# Reading an antibody interface with a HotDog ACOT-type domain

The starting design is an antibody Fv directed at a bacterial HotDog ACOT-type domain-containing protein.

Target sequence: MAKKELVIKVVAMPRDINPDGDMFGGWILSQMDLAAYLHVRKHTRARVVTVAIDNIVFHHPVFIGDCLICYAITEKIGRTSITVKIDVIVERKEGHAQQQVTEGRFTFVAIGEDKKPVPLING

Starting design: VH: EVQLQESGAELMKPGASVKISCKATGYTFTFGNVEWIKQRPGHSLEWIGEINDAIDKAYYNEKVKGKVTFTADASSNTAYMQLSSLTSEDSAVYYCARTFNMGQYWGQGTTLTVSS VL: DIELTQSPATLSVTPGDSVSLSCRASQSVSRLLHWYQQKSHESPRLLIKYAKRRESGIPSRFSGSGSGTDFTLSINSVETEDFGVYFCQQQYSRPYTFGGGTKLDIK

A model of the two together, with the target as the first chain:
């Protein structure tokens, strides 16, 4: 099996918490999207945009101070699109336990200056 | 719905080895964490360890170091625990467990009996 | 290893009584403390996660409280189906130890 790439390691800061002290799912998704984007840039120099986010599953909460770690693996490469699976692990601030907290799939499309799809690899 | 199905009860002789399986079925199984728990008759639950296939890591309770080995096969959605050099102290019910989509799931338990 | 001490070891009550079960950790486990119910010849069943969060499908008569080292599982108006053994588990530091259990018996 191809190895997953560790792309992002970031501390959950208090500015993105819900009233219960958990990090908002939206913040977690933004980190996953960023990780997917950074991973995709290794396959293309073209401008890419996120066109779909699928199969998001939250397994465990993320707390303030946790270290959020995003792993990426390419699942599918099309002519103009690429789909990346993101797995999110946290290292708990206290206790150092690691848990898989979220997973999801992000699809990007390469676009040209006219904003229309172009091949991922421009010759 | 997610379900964990463990392999059936085992009757083993001292010194043997056994491999207990834990197969996940239901909603999309993805790389994840499976925990293993032991319970001897009349005793509390004992955390044996866990395998996290997403990062290719296994963690063992120090009390079972050298006794157990965890593996996982993502293509078949199955986790395995192998116990070696069995003694009567290994006689117990063994559970697998995992968390998926904010829910926790347990296998039905595998009864291992080690007797001469 | 983090030790979890549950008290009392056995609690005999009549259906309709309200009870509290204690779990004390040898060091802080923050809110990474979970409660399980186990009935005879069954797998454990998660009741409360992260000290206070009731698992889906668990009746509202079950509640959890506490943080750090002292935790409580409360059952308001015990029903006959609630008799069994209750375990706490910490998920703060490996190994993720369990308490010795509290047996809830009918009086």
């Amino acid at each position: 099996m191809a190895k997953k790439e560790l792309v992002i390691k970031v501390v959950a800061m208090p500015r993105d918490i819900n009233p219960d002290g958990d990090m908002f799912g939206g913040w977690i998704l933004s980190q996953m999207d960023l990780a997917a984007y950074l991973h995709v840039r290794k396959h293309t120099r073209a401008r890419v945009v996120t066109v779909a986010i699928d199969n998001i599953v939250f397994h465990h909460p993320v707390f303030i101070g946790d270290c959020l770690i995003c792993y990426a693996i390419t699942e599918k490469i099309g002519r103009t699109s690429i789909t990346v699976k993101i797995d999110v692990i946290v290292e708990r601030k206290e206790g150092h336990a690691q848990q898989q907290v979220t997973e999801g799939r992000f699809t990007f499309v390469a676009i040209g200056e006219d904003k229309k799809p172009v091949p991922l690899i421009n010759g | 719905e997610v379900q964990l199905q463990e392999s059936g009860a085992e009757l083993m002789k001292p010194g043997a080895s056994v491999k207990i399986s834990c197969k996940a079925t239901g909603y999309t199984f993805t790389f994840g964490n499976v925990e293993w728990i032991k319970q001897r008759p009349g005793h509390s639950l004992e955390w044996i360890g866990e395998i996290n296939d997403a990062i290719d890591k296994a963690y063992y309770n120090e009390k079972v170091k050298g006794k157990v080995t965890f593996t996982a096969d993502a293509s078949s959605n199955t986790a395995y625990m192998q116990l070696s050099s069995l003694t009567s102290e290994d006689s117990a019910v063994y559970y697998c467990a995992r968390t998926f989509n904010m829910g926790q799931y347990w296998g039905q338990g595998t009864t291992l009996t080690v007797s001469s | 290893d983090i030790e979890l001490t549950q008290s009392p070891a056995t609690l005999s009550v009549t259906p309709g009584d309200s009870v509290s079960l204690s779990c004390r950790a040898s060091q802080s486990v923050s809110r990474l403390l979970h409660w399980y119910q186990q009935k005879s010849h069954e797998s454990p069943r998660l009741l409360i996660k992260y000290a206070k969060r009731r698992e889906s499908g668990i009746p509202s008569r079950f509640s959890g409280s506490g943080s750090g080292t002292d935790f409580t599982l409360s059952i308001n108006s015990v029903e006959t189906e609630d008799f069994g053994v209750y375990f706490c588990q910490q998920q703060y530091s490996r190994p993720y130890t369990f308490g010795g259990g509290t047996k809830l018996d009918i009086k």

Numbering runs sequentially along each chain. All structures and binding outcomes here are computed, not measured.

Heavy-chain residues 99–102 lie along the target's V57–P61 loop, while heavy-chain I55 rests on target strand residues Y71 and I89. Light-chain Y50 hydrogen-bonds to target H60, light-chain R53 forms a salt bridge with target D22, and CDR-L3 meets the target's E94–Q99 stretch. Each mutant is compared with the parent sequence, meaning the best design so far.

## Mutant 1

Heavy-chain I55M with light-chain R53K is predicted to bind far worse than the parent sequence. No reliable pose emerges, so the new contacts are unknown. Methionine may fit target Y71 and I89 less well than branched isoleucine, or lysine may not reproduce arginine's salt bridge to target D22.

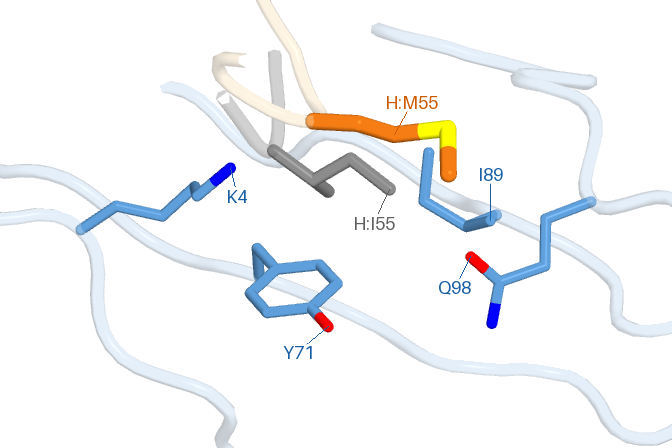
Heavy-chain I55M near target Y71 and I89, with the old side chain gray, the new one orange and target residues blue. Dashes in these pictures mark polar contacts in a single prediction; the text counts only contacts that most of the models share.

## Mutant 2

For heavy-chain F100H with light-chain S30T and R53Y, the predicted result is a large loss in binding. Again the pose is uncertain. Tyrosine cannot supply the charge that paired with target D22, but the residues that touched target H59 and E94 also change, so the cause stays open.

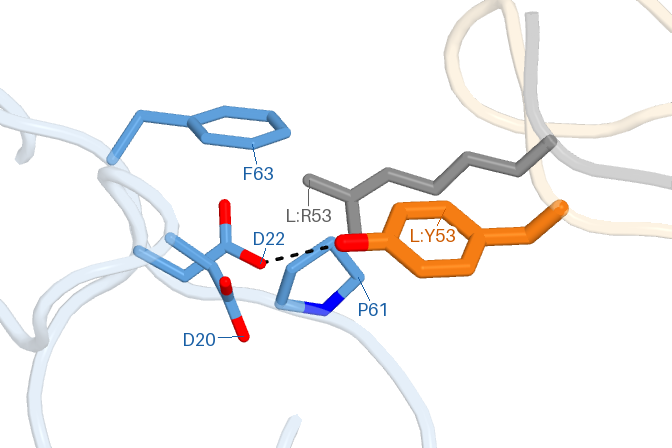
Light-chain R53Y near target D20 and D22.

## Mutant 3

Heavy-chain F29S with light-chain Y92S seems to help predicted binding, and both enter the parent sequence. Heavy-chain position 29 has no stable target contact either way. Light-chain Y92 lay against target E94 and G95, whereas serine hydrogen-bonds to the backbone of E94 and pairs backbone to backbone with target A97. A small residue plausibly lets the two backbones approach.

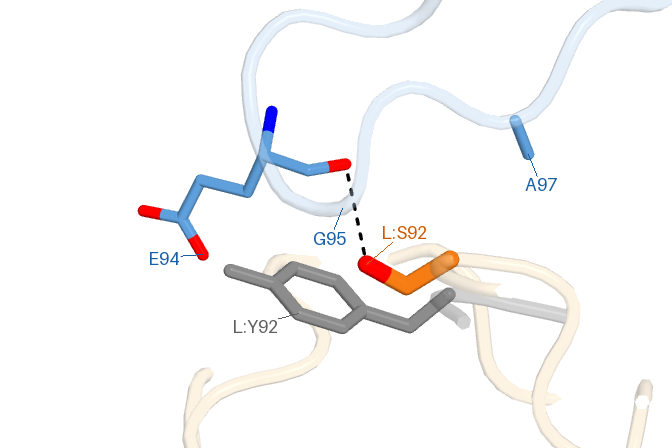
Light-chain Y92S beside target E94, G95 and A97.

## Mutant 4

As far as predicted binding goes, heavy-chain N101R with light-chain Y50F is detrimental. The arginine keeps asparagine's contacts with target V57 and H59. Phenylalanine still covers target P61 and F63 but lacks the hydroxyl that bonded to H60, a likely source of the loss.

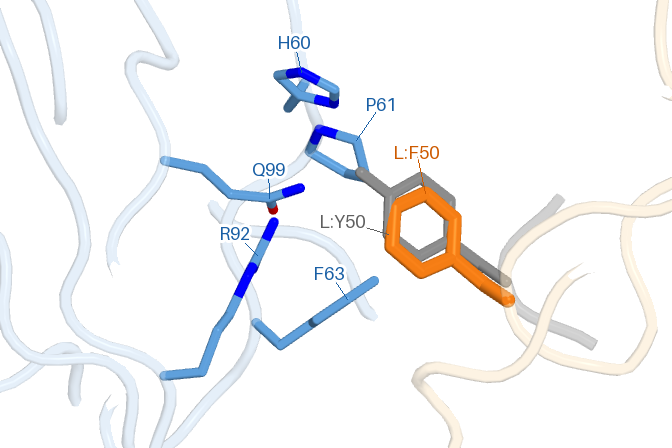
Light-chain Y50F beside target H60, P61 and F63.

## Mutant 5

With heavy-chain F100Y and light-chain R94Y, the binder is predicted to rank above the parent sequence, and both are kept. Heavy-chain Y100 touches target V57 as well as H59. Light-chain Y94 preserves arginine's hydrogen bond to the target Q98 backbone and adds packing on A97. Either ring may help by covering more surface.

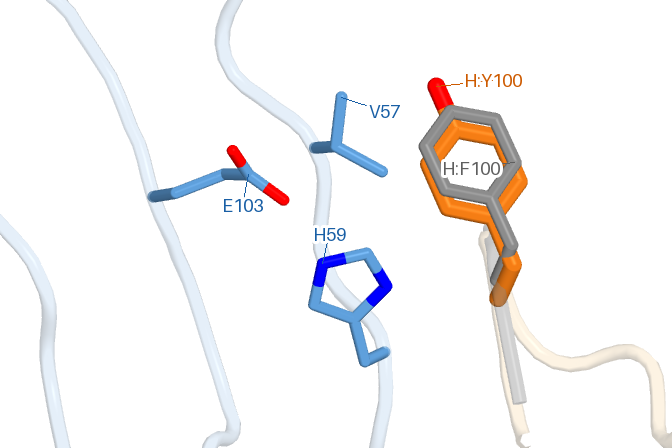
Heavy-chain F100Y beside target V57 and H59.

## Mutant 6

Heavy-chain N52I with A54V is predicted to be roughly equivalent to the parent sequence, which stays unchanged. Asparagine only grazed target I89, while isoleucine packs against target Q98. Valine adds contact with target D87 and Q100. However, light-chain S92 loses a backbone bond to target H96, perhaps offsetting the gains.

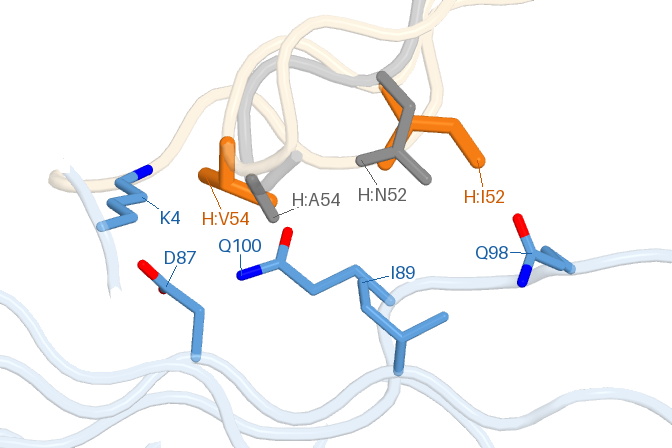
Heavy-chain A54V and N52I near target D87, Q98 and Q100.

## Mutant 7

Heavy-chain A54Q and M102Y with light-chain L32E give a predicted loss relative to the parent sequence. Glutamine gains a hydrogen bond to target K85, and tyrosine touches the same residues as methionine. Glutamate forms a salt bridge with target R92 but gives up leucine's packing on F63. The new polar bonds may not repay the cost of shedding water and losing that hydrophobic contact.

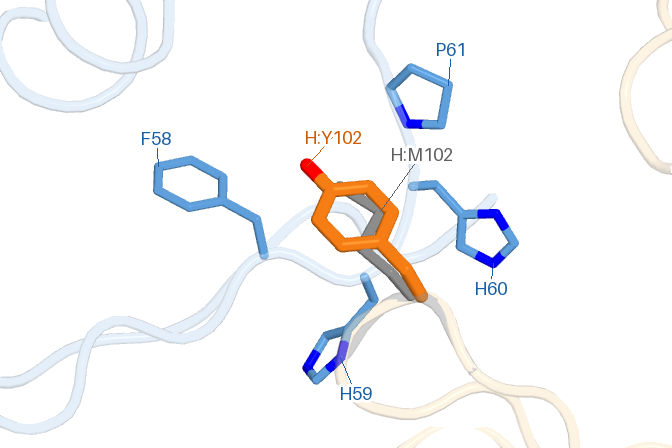
Heavy-chain M102Y against target F58, H59 and H60.

## Mutant 8

Heavy-chain N33Q and A58V with light-chain Y96R appear to help predicted binding, and all three are carried forward. The longer glutamine packs against target Q100 and hydrogen-bonds with it, where asparagine hardly reached. Light-chain R96 trades packing on target A97 for a bond to the Q98 backbone. Heavy-chain position 58 makes no lasting contact, but heavy-chain R98 now bonds to target Q100. Long polar side chains seem to suit this strand's available hydrogen-bonding groups.

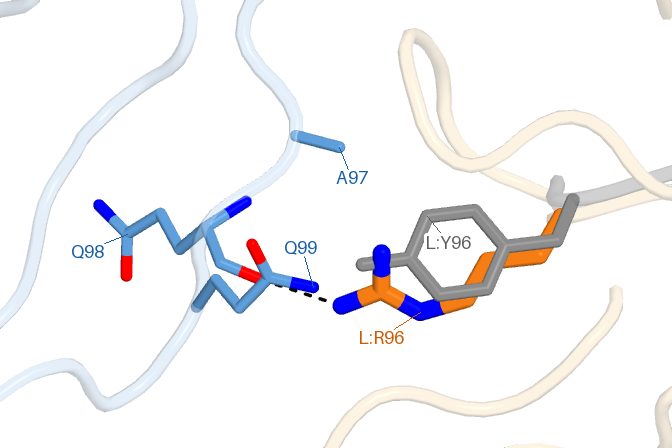
Light-chain Y96R beside target A97 and Q98.

## Mutant 9

For predicted binding, heavy-chain Q33Y and M102L with light-chain R96N are detrimental. Tyrosine loses glutamine's hold on target Q100, and the short asparagine no longer bonds to the target Q98 backbone. Leucine retains target F58 and H59 but misses H60. All three shed contacts, so any could contribute.

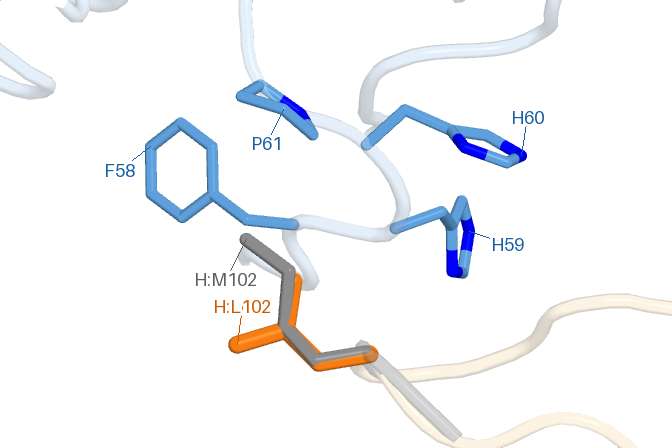
Heavy-chain M102L near target F58, H59 and H60.

## Mutant 10

With heavy-chain A54V and light-chain S92Y and Y94R, the predicted ranking falls far below the parent sequence. Valine broadens its packing but loses the backbone bond to target K4. Light-chain Y92 drops serine's bonds to target G95 and A97, and R94 only brushes the strand that tyrosine gripped. Since A54V was tolerated in mutant 6, the light-chain reversions are the likelier cause.

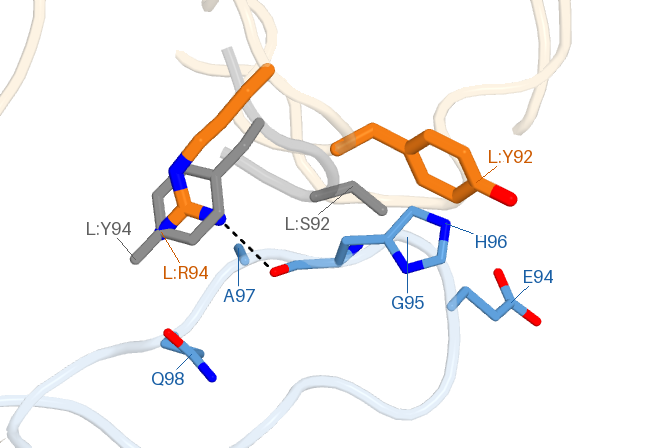
Light-chain S92Y and Y94R along target E94 to Q98.

## Mutant 11

Heavy-chain N52D and I55M with light-chain Y50L are predicted to bind far worse. Aspartate, like asparagine, makes little contact, and methionine keeps target Y71 and I89 while adding Q98. Leucine, like phenylalanine earlier, cannot hydrogen-bond to target H60. Heavy-chain Q33 and R98 also lose their bonds to target Q100, so the damage may be spread across the interface.

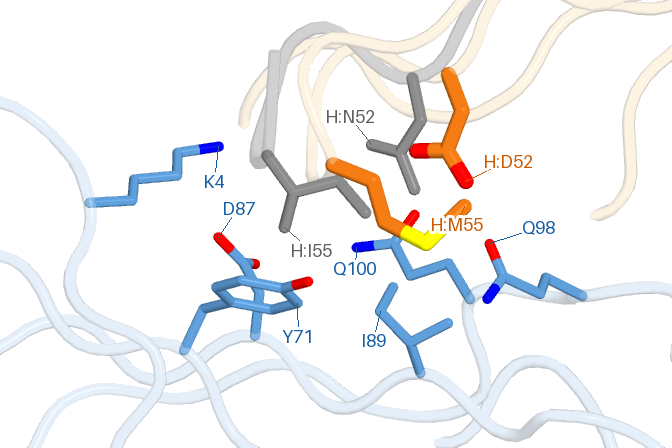
Heavy-chain I55M and N52D near target Y71, I89 and Q98.

## Mutant 12

Heavy-chain N52I, A54V and G103K yield a predicted gain in binding and join the parent sequence. As in mutant 6, isoleucine packs on target Q98 and valine reaches Q100, but now light-chain S92 keeps its bond to target H96. Position 103 has no steady target contact as glycine or lysine. The difference from mutant 6 could reflect an indirect effect of lysine or the mutations adopted since.

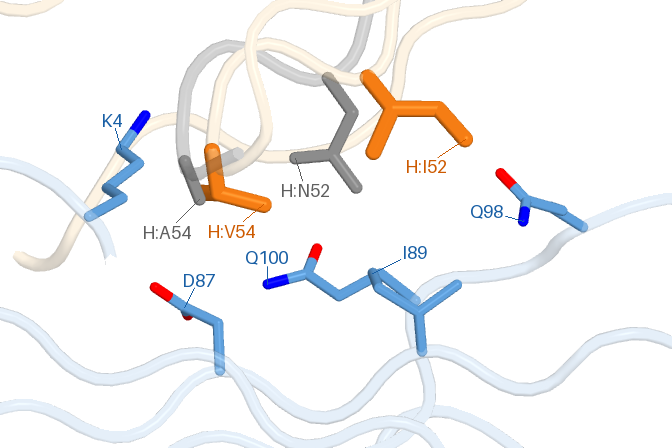
Heavy-chain A54V and N52I beside target D87, Q98 and Q100.

## Mutant 13

Heavy-chain I55T and N101W with light-chain S30P seem to hurt predicted binding. The smaller threonine keeps target Y71 but loses I89, probably leaving this hydrophobic patch less well covered. Tryptophan adds no new partner. Proline packs on target E94, which serine only skimmed, while light-chain S28 loses its hydrogen bond there.

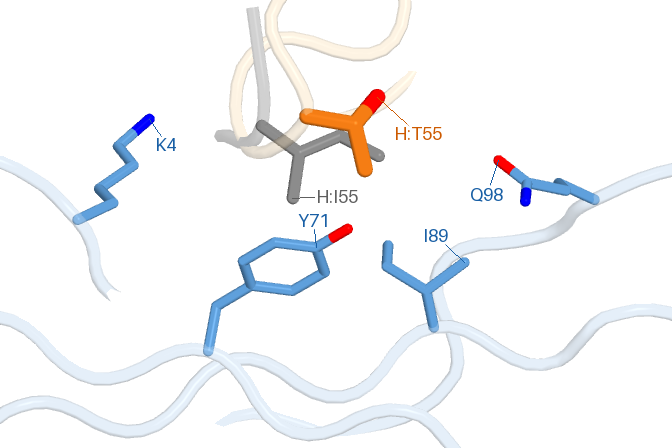
Heavy-chain I55T near target Y71 and I89.

## Mutant 14

In terms of predicted binding, heavy-chain V54A and Y100F with light-chain S92Y are detrimental. Alanine loses target Q100, while phenylalanine keeps tyrosine's contacts. Light-chain Y92 bonds to target E94 but forfeits the backbone bonds to G95 and H96. This echoes mutant 10 and supports, without isolating, a preference for serine.

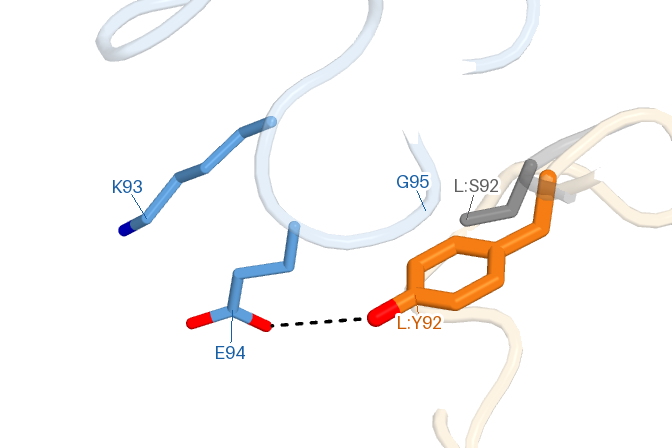
Light-chain S92Y beside target E94 and G95.

## Mutant 15

With heavy-chain T30I, I52G and D56S, the binder is expected to rank below the parent sequence. Isoleucine cannot make threonine's hydrogen bond to target K85, glycine has no side chain to pack on target Q98, and serine loses aspartate's salt bridge to target K4. Each loss plausibly contributes.

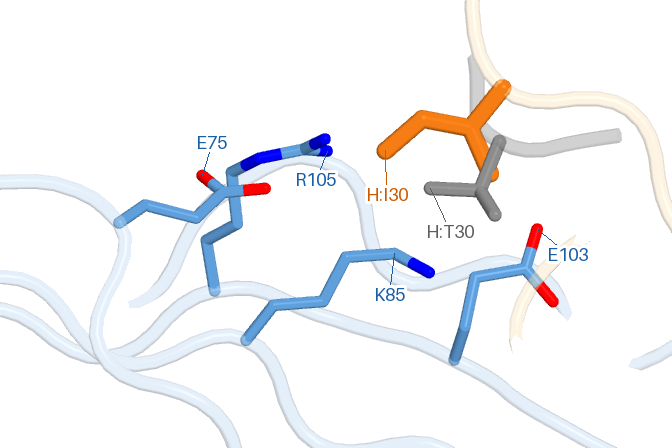
Heavy-chain T30I near target K85 and R105.

## What the target wants

Mutant 12 is the best design, predicted to bind far better than the start and with a confidently modelled interface. It carries heavy-chain F29S, N33Q, N52I, A54V, A58V, F100Y and G103K, and light-chain Y92S, R94Y and Y96R.

Final design: VH: EVQLQESGAELMKPGASVKISCKATGYTSTFGQVEWIKQRPGHSLEWIGEIIDVIDKVYYNEKVKGKVTFTADASSNTAYMQLSSLTSEDSAVYYCARTYNMKQYWGQGTTLTVSS VL: DIELTQSPATLSVTPGDSVSLSCRASQSVSRLLHWYQQKSHESPRLLIKYAKRRESGIPSRFSGSGSGTDFTLSINSVETEDFGVYFCQQQSSYPRTFGGGTKLDIK

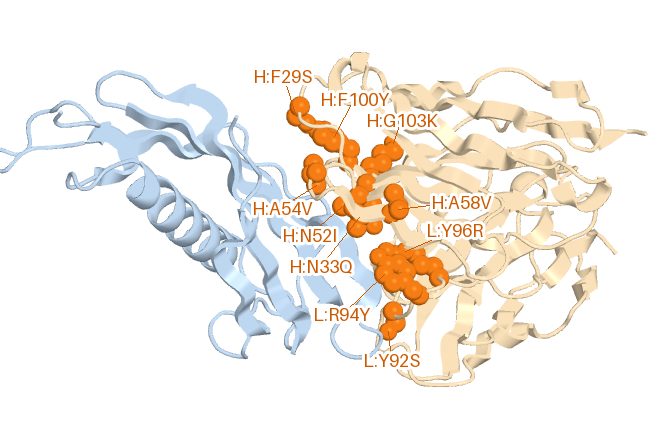
The whole final complex, with the target pale blue, the binder pale orange and side chains that differ from the start as orange spheres.

Because mutations always came in groups, preferences at single positions are inferences. Along the target's G95–Q100 stretch, the predictions favor hydrogen bonds to the backbone: a small serine at light-chain 92, tyrosine at 94, arginine at 96, and glutamine at heavy-chain 33. Branched hydrophobic residues at heavy-chain 52, 54 and 55 cover target Q98, Q100, Y71 and I89.

At the target's V57–F63 loop, they favor an aromatic ring at heavy-chain 100, flexible methionine at 102, leucine at light-chain 32, and light-chain Y50 with its hydroxyl on target H60. Target D22, K4 and K85 are met by light-chain R53, heavy-chain D56 and heavy-chain T30, respectively.

The predictions argue against bulk at light-chain 92, replacing light-chain Y50 or R53 or heavy-chain I55, and trading hydrophobic packing for a new charge pair. Larger side chains at heavy-chain 101 found no extra partner.